# Side-chain swaps in a nanobody against a Levilactobacillus MarR-type protein

The target is an HTH marR-type domain-containing protein from Levilactobacillus, possibly a single domain of it.

Target sequence: MGMEFAFKNGIRGFSQRLHEVIDQLDDTDLGLLQVLLDIAVNPDQEITFKAIGEQLAVTPKELDHILMRLEHFGLITWQADPVQVAK

Starting nanobody, numbered sequentially like the target: QVQLVESGGGLVQAGGSLRLSCTASGYTLSDYVVAWYRQAPGKERELVAAIGPKGGAFYADSVKGRFTISRDNTKNTVSLQMDSLKPEDTAVYYCNAIRRDEVTGRRYDFWGQGTQVTVSS

Predicted starting complex, target first:
């Protein structure tokens, strides 16, 4: 249940894109963006749906939806960990 | 008649604190996303922190843990508490307020004039 993500257009372009779309983000969107940024500045920690969902108090389905929204707005790219060996 | 006014900038020694305020006149900020940006000479303007209408906040990595954004709708004000200041925080700080009209789709995007923050080593 790991995941990979990146800020689209690098961190340099992120500030500009965020300004363009920030009025369309809700608090949960902002919360996920903050978690992702915290992870990006500490690359040694592993990323799982479970850990992120618990920190934000959202279900896996809700987390998937928020990730899709952030990707739709051009802020991130993401995918589930491509090596999903036995549960 | 619509204005954002920043205040609270100034000169401070490294390790010190400042509190910036952004107050709107001519409208209420309660439905706006409010953000602080900063720009140092020769650099691009960068996001520092943002706060949504319901109080959700976001911070750039360079300031997280040191800066706190907050809103007080009773005073029509958004504030940025800046602690543990460093020389690299030296910049002009701008307040920005953004809202979208749900009916017309029109986007309102207001900027203040900026306030200088200088952190000496």
């Amino acid at each position: 249940m790991g995941m990979e993500f990146a800020f689209k257009n690098g961190i340099r372009g992120f500030s500009q894109r965020l300004h363009e779309v920030i009025d369309q983000l809700d608090d949960t969107d902002l919360g996920l963006l903050q978690v992702l940024l915290d992870i990006a500045v500490n690359p040694d920690q592993e990323i799982t749906f479970k850990a992120i969902g618990e920190q934000l108090a959202v279900t896996p389905k809700e987390l998937d939806h928020i990730l899709m929204r952030l990707e739709h707005f051009g802020l991130i790219t993401w995918q589930a960990d491509p090596v999903q060996v036995a549960k | 008649q619509v204005q954002l006014v920043e205040s609270g900038g100034g000169l401070v020694q490294a390790g010190g604190s400042l509190r910036l305020s952004c107050t709107a006149s001519g409208y209420t900020l309660s439905d706006y996303v409010v953000a602080w940006y900063r720009q140092a000479p020769g650099k691009e303007r960068e996001l520092v922190a943002a706060i949504g209408p319901k109080g959700g906040a976001f911070y750039a990595d360079s300031v997280k843990g040191r800066f706190t954004i907050s809103r007080d709708n009773t005073k029509n004000t958004v504030s940025l508490q800046m602690d543990s200041l460093k020389p690299e925080d030296t910049a002009v700080y701008y307040c920005n307020a953004i809202r979208r009209d749900e009916v017309t789709g029109r986007r309102y995007d207001f900027w203040g004039q900026g306030t200088q923050v200088t952190v000496s080593s």

All structures and binding effects here are computed predictions that experiments would have to confirm.

Candidate 1. The swap is R100Q in the nanobody's CDR3, where the arginine lies against the target's D23 and forms a salt bridge with it. The R100Q mutant should bind the target far less avidly than the parent sequence, the best design so far. It has no reliably modelled position on the target. Glutamine is polar but neutral, so losing the charge pair is the likely problem.

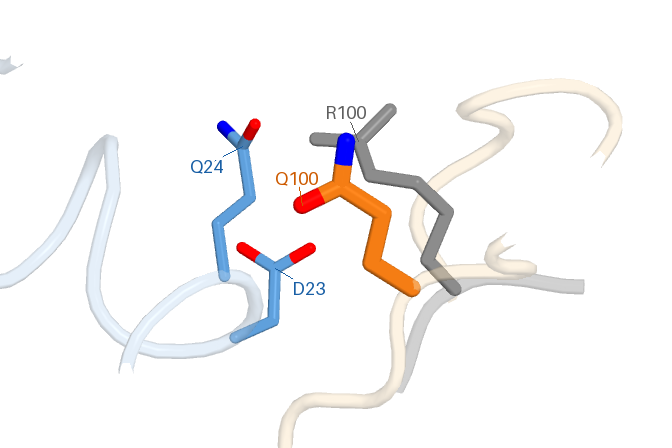
R100Q, overlaid on the parent's pose near target D23 and Q24, with the old side chain gray, the new one orange and target residues blue. Throughout, dashed lines are the polar contacts of just the one model drawn; the discussion ignores those that don't recur across predictions.

Candidate 2. Y59G removes a CDR2 tyrosine that touches the target's Q34 and hydrogen-bonds to it through the backbone. The predicted outcome is a less stable complex, with no dependable binding geometry. Glycine could in principle keep a backbone bond, but the ring may help hold that backbone in place.

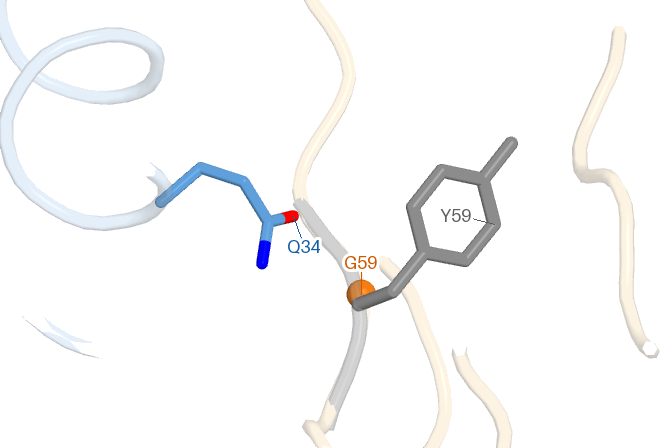
Y59G, overlaid on the parent's pose beside target Q34.

Candidate 3. G52Y and F58E both fall in CDR2. G52 only grazes the target's D27 and L30, while F58 nestles among its F14, L18, L33, Q34 and L37. Following these swaps, the nanobody is expected to bind much more weakly, and its placement is uncertain. A charge in that mostly hydrophobic patch is plausibly costly, and tyrosine may crowd position 52, but the effects cannot be separated.

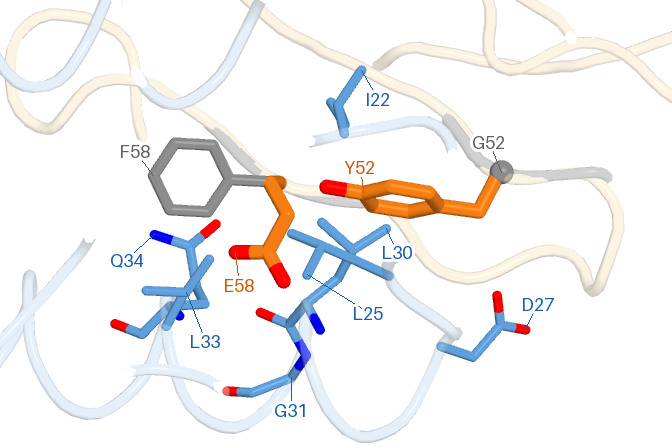
G52Y and F58E, overlaid on the parent's pose near target D27, L30, L33 and Q34.

Candidate 4. R107T shortens a CDR3 arginine that salt-bridges the target's D23, touches E20 and hydrogen-bonds to the backbone of H19 and E20. The mutant should bind less avidly than the parent sequence. Threonine meets D23 with a hydrogen bond, while the nanobody's Y37 gains a bond to target H19 and its K54 engages target D27. However, R100 loses its salt bridge, and N96 and I98 lose contacts with H19. A short neutral group apparently cannot replace arginine's reach and charge.

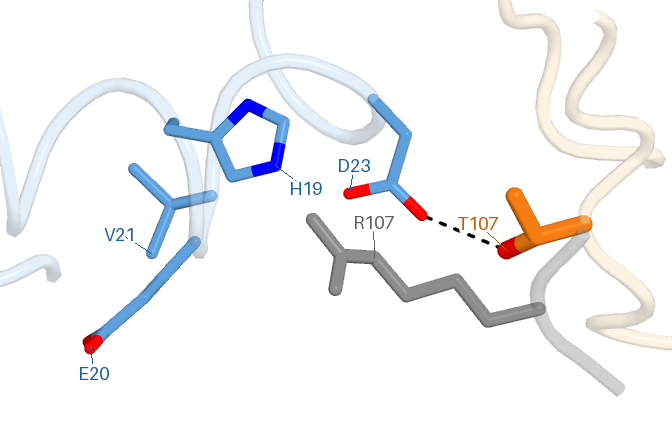
R107T with target H19, E20, V21 and D23.

Candidate 5. N96S trims a CDR3 asparagine that hydrogen-bonds to the target's H19. The swap is predicted to stabilize the complex, and this becomes the parent sequence. Serine only brushes H19, which now hydrogen-bonds to the nanobody's framework Y37, while framework L47 loses a backbone bond to target S15. A smaller neighbor may let the histidine settle against the tyrosine, although that bond also appeared in candidate 4 and is no guarantee of improvement.

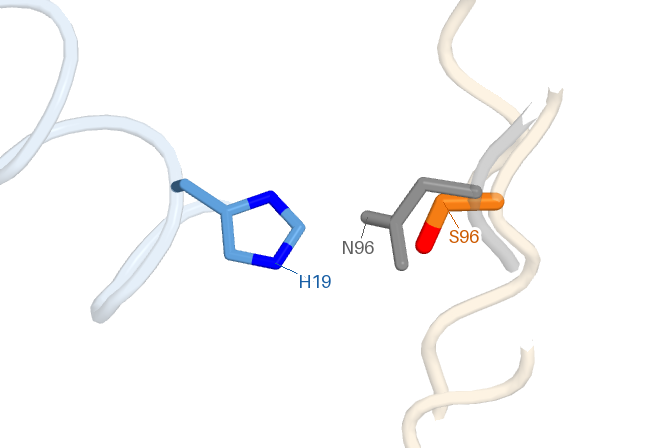
N96S beside target H19.

Candidate 6. P53L replaces a CDR2 proline that has only glancing contact with the target's D27. Following P53L, the nanobody is predicted to bind more strongly, and the swap is carried forward. Leucine itself hardly meets D27, but the neighboring K54 gains a backbone hydrogen bond to it. Removing proline's ring probably frees the loop to present its backbone to the aspartate.

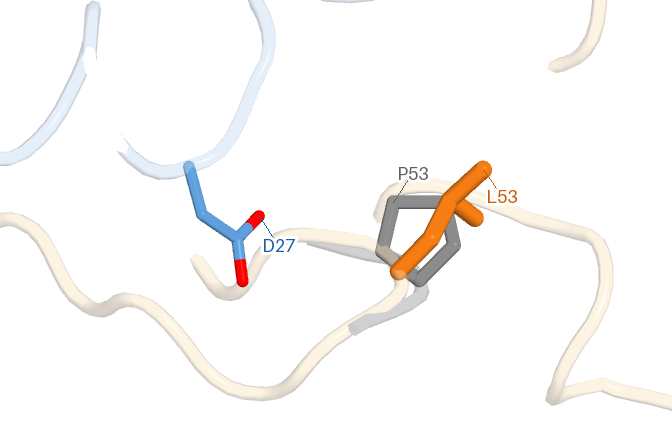
P53L beside target D27.

Candidate 7. R100N and R107G remove both CDR3 arginines that salt-bridge the target's D23. In the parent sequence, R100 also touches target Q24, and R107 reaches E20 and the H19 backbone. The double mutant should bind far less avidly, and no trustworthy docking emerges. The swaps cannot be apportioned, but the result agrees with the earlier single changes: this acidic stretch seems to need positive partners.

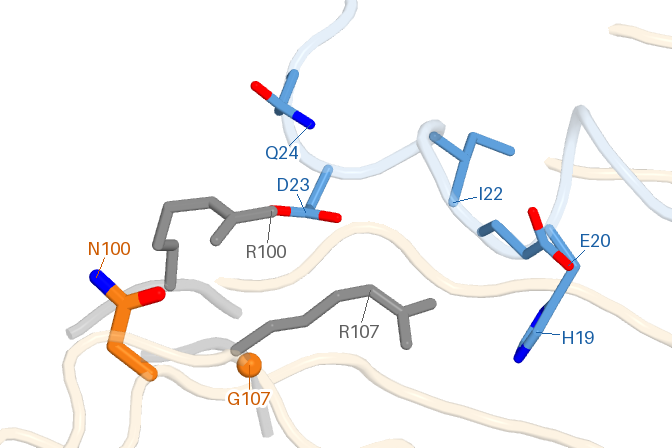
R100N and R107G, overlaid on the parent's pose near target H19, E20, D23 and Q24.

Candidate 8. G55D changes a CDR2 glycine whose backbone hydrogen-bonds to the target's D27, and D109N changes a CDR3 aspartate bonded to the target's H19. The computed outcome is a greatly destabilized complex with no well-defined arrangement. The new aspartate could repel D27 or strain the turn, and asparagine may suit the histidine less well. Either swap, or both, could be responsible.

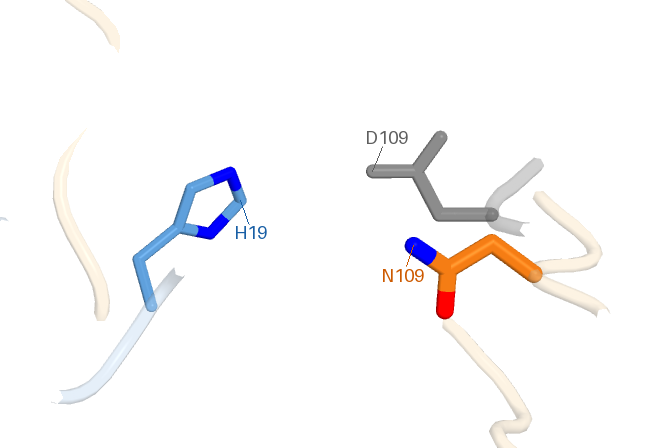
D109N beside target H19.

Candidate 9. R100M replaces the arginine that touches the target's Q24 and pairs with its D23. Following R100M, binding is predicted to be much weaker. Methionine still rests against Q24 but loses D23 altogether. Since a long hydrophobic side chain does no better than polar glutamine at standing in for arginine, the positive charge is probably what counts.

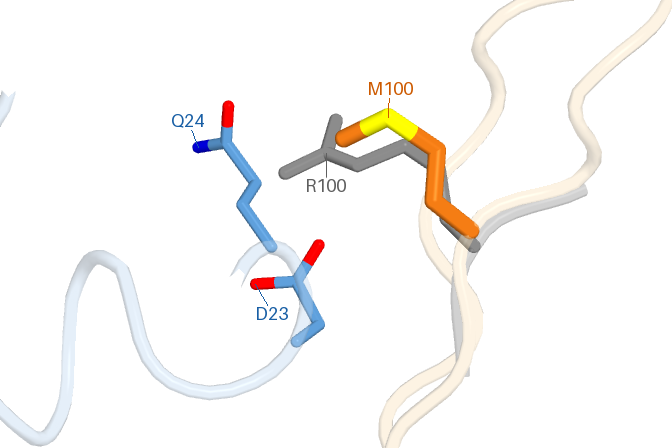
R100M with target D23 and Q24.

Candidate 10. Y59N and D109G alter the tyrosine that leans on and backbone-bonds to the target's Q34, and the aspartate that hydrogen-bonds to its H19. This mutant should bind far less avidly than the parent sequence. N59 keeps the backbone bond but loses the snug contact, and G109 makes no lasting contact with the target. Both losses may matter, as may the extra flexibility of glycine in CDR3, but the pair does not reveal their shares.

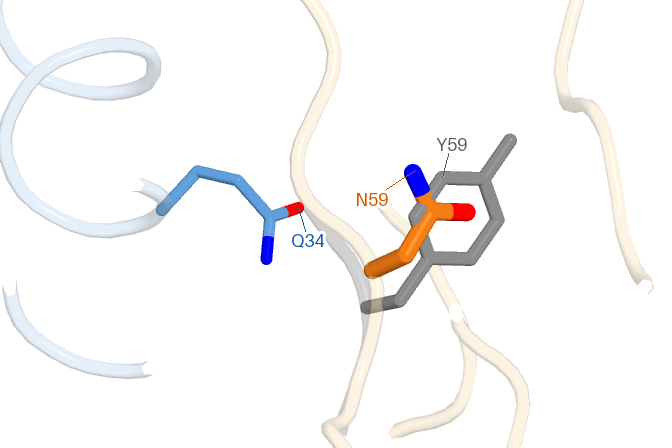
Y59N beside target Q34.

Candidate 11. F58N changes only the phenylalanine seated among the target's F14, L18, L33, Q34 and L37. The predicted outcome is a severe loss of stability, and the nanobody cannot be placed with confidence. Even a neutral polar residue fares poorly here, which suggests that the ring anchors CDR2 by covering the target's hydrophobic side chains.

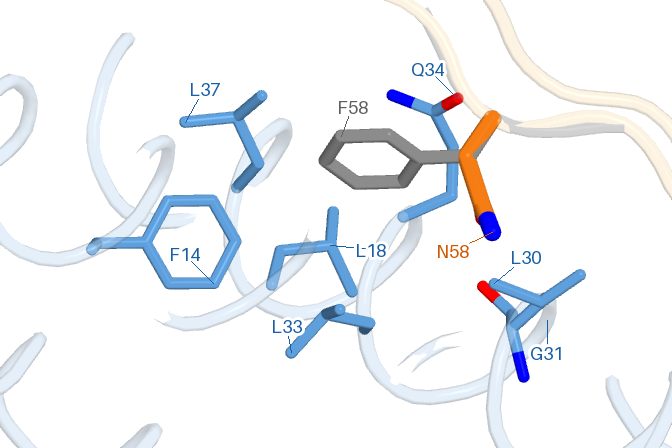
F58N, overlaid on the parent's pose near target F14, L18, L33, Q34 and L37.

Candidate 12. V33N changes a CDR1 valine resting on the target's I22, and G56T changes a CDR2 glycine with a backbone hydrogen bond to the target's D27. Following these swaps, the nanobody is expected to bind more strongly, and both enter the parent sequence. N33 stays against I22 and adds a hydrogen bond to its backbone. T56 keeps the backbone bond, adds a side-chain bond to D27 and fits against D27 and L30, while the nanobody's K54 also closes on D27. Threonine's hydroxyl and methyl seem well matched to an aspartate beside a leucine, though the gain belongs to the pair.

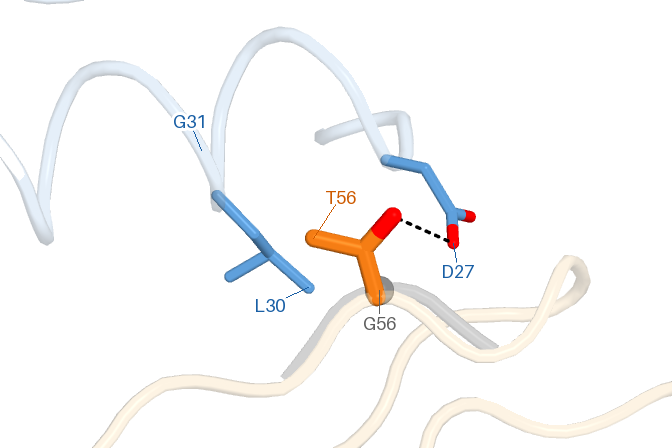
G56T with target D27, L30 and G31.

Candidate 13. A57L enlarges a CDR2 alanine that scarcely reaches the target's Q34. The mutant should bind less avidly than the parent sequence. Leucine makes no more contact than alanine did, and the nanobody's N33 loses its bond to the target's I22 backbone. The extra bulk may shift the loops, but the contacts do not clearly explain the decline.

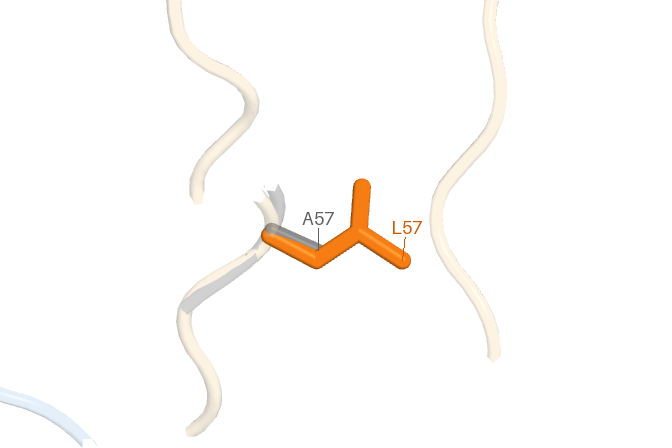
A57L, with no target residue close enough to be drawn.

Candidate 14. N33I replaces the asparagine that touches the target's I22 and bonds to its backbone. The predicted outcome is an essentially unchanged complex, so the parent sequence keeps N33. Isoleucine maintains the contact without the hydrogen bond. Elsewhere, R107 gains a bond to the target's E20 backbone and D109 loses its bond to target H19. The N33 bond thus looks dispensable, which hints, without proving it, that G56T supplied much of the gain in candidate 12.

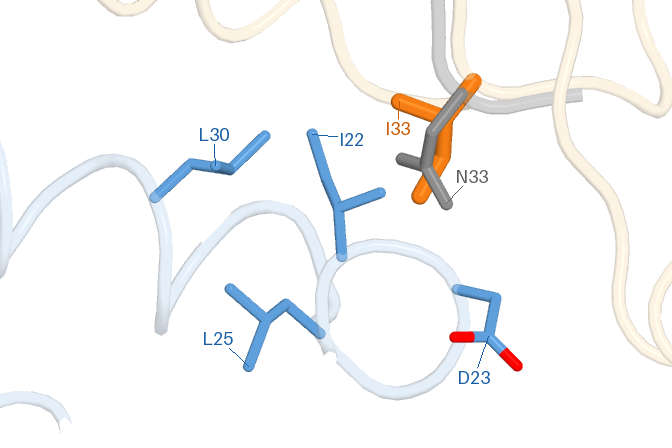
N33I with target I22, D23, L25 and L30.

Candidate 15. L53D alters a CDR2 leucine whose backbone now hydrogen-bonds to the target's D27. Following L53D, the nanobody is predicted to bind more weakly. The backbone bond survives, but the new carboxylate sits close to that of D27, and repulsion is the likely cost. N33 also loses its close fit against target I22. New bonds from N33 and R107 to the target backbone, at L25 and E20 respectively, apparently do not compensate.

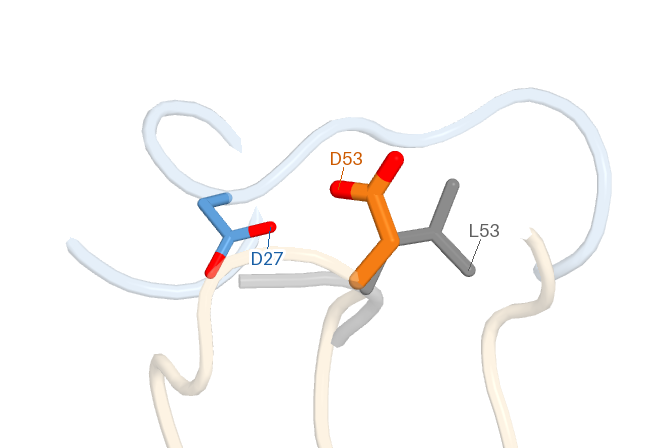
L53D beside target D27.

Candidate 16. S96T adds a methyl group to the CDR3 serine that lightly brushes the target's H19. The mutant should bind about as well as the parent sequence, which keeps its serine. Threonine makes fuller contact with H19 for no evident benefit, so either small hydroxyl side chain seems to fit.

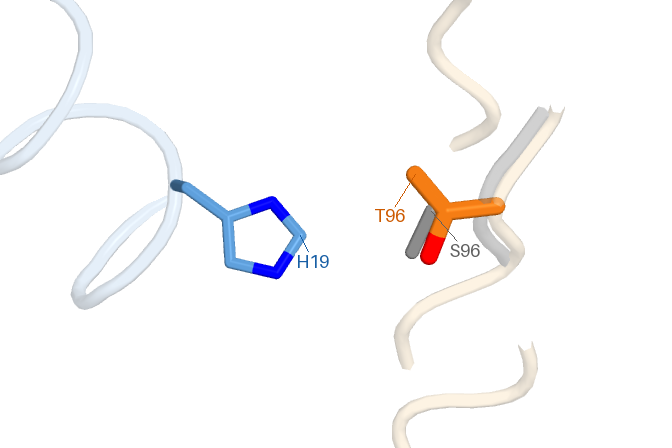
S96T beside target H19.

The best design overall is candidate 12, which carries V33N, P53L, G56T and N96S. It is predicted to bind far better than the starting nanobody, and its interface is modelled with confidence.

Final sequence: QVQLVESGGGLVQAGGSLRLSCTASGYTLSDYNVAWYRQAPGKERELVAAIGLKGTAFYADSVKGRFTISRDNTKNTVSLQMDSLKPEDTAVYYCSAIRRDEVTGRRYDFWGQGTQVTVSS

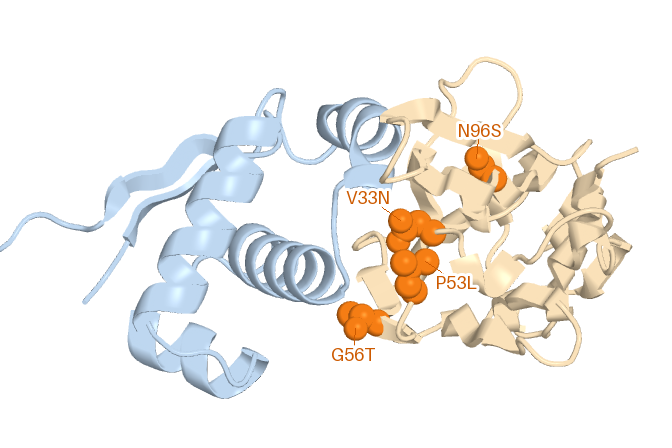
The whole final complex, with the target pale blue, the nanobody pale orange and side chains that differ from the start as orange spheres.

What does this target want from a binder? The predictions favor an aromatic anchor, F58, in the hydrophobic patch formed by the target's F14, L18, L33 and L37, and arginines at nanobody positions 100 and 107 to pair with the target's D23. Around the target's D27, they favor a CDR2 loop that offers backbone hydrogen bonds from positions 53 to 56, with leucine at 53 and probably threonine at 56.

The target's H19 is best served, in these models, by the nanobody's Y37, I98, D109 and W111, with a small serine or threonine at 96, although D109 was never changed alone. Tyrosine is favored at 59, beside the target's Q34, and position 33 accepts asparagine or isoleucine against the target's I22. Framework D61 meets target V41 and framework K64 salt-bridges target D38, but neither was varied.

The predictions argue against neutralizing either arginine, putting a polar residue at 58, stripping the side chain from 59, enlarging A57 to leucine, or placing a negative charge next to the target's D27.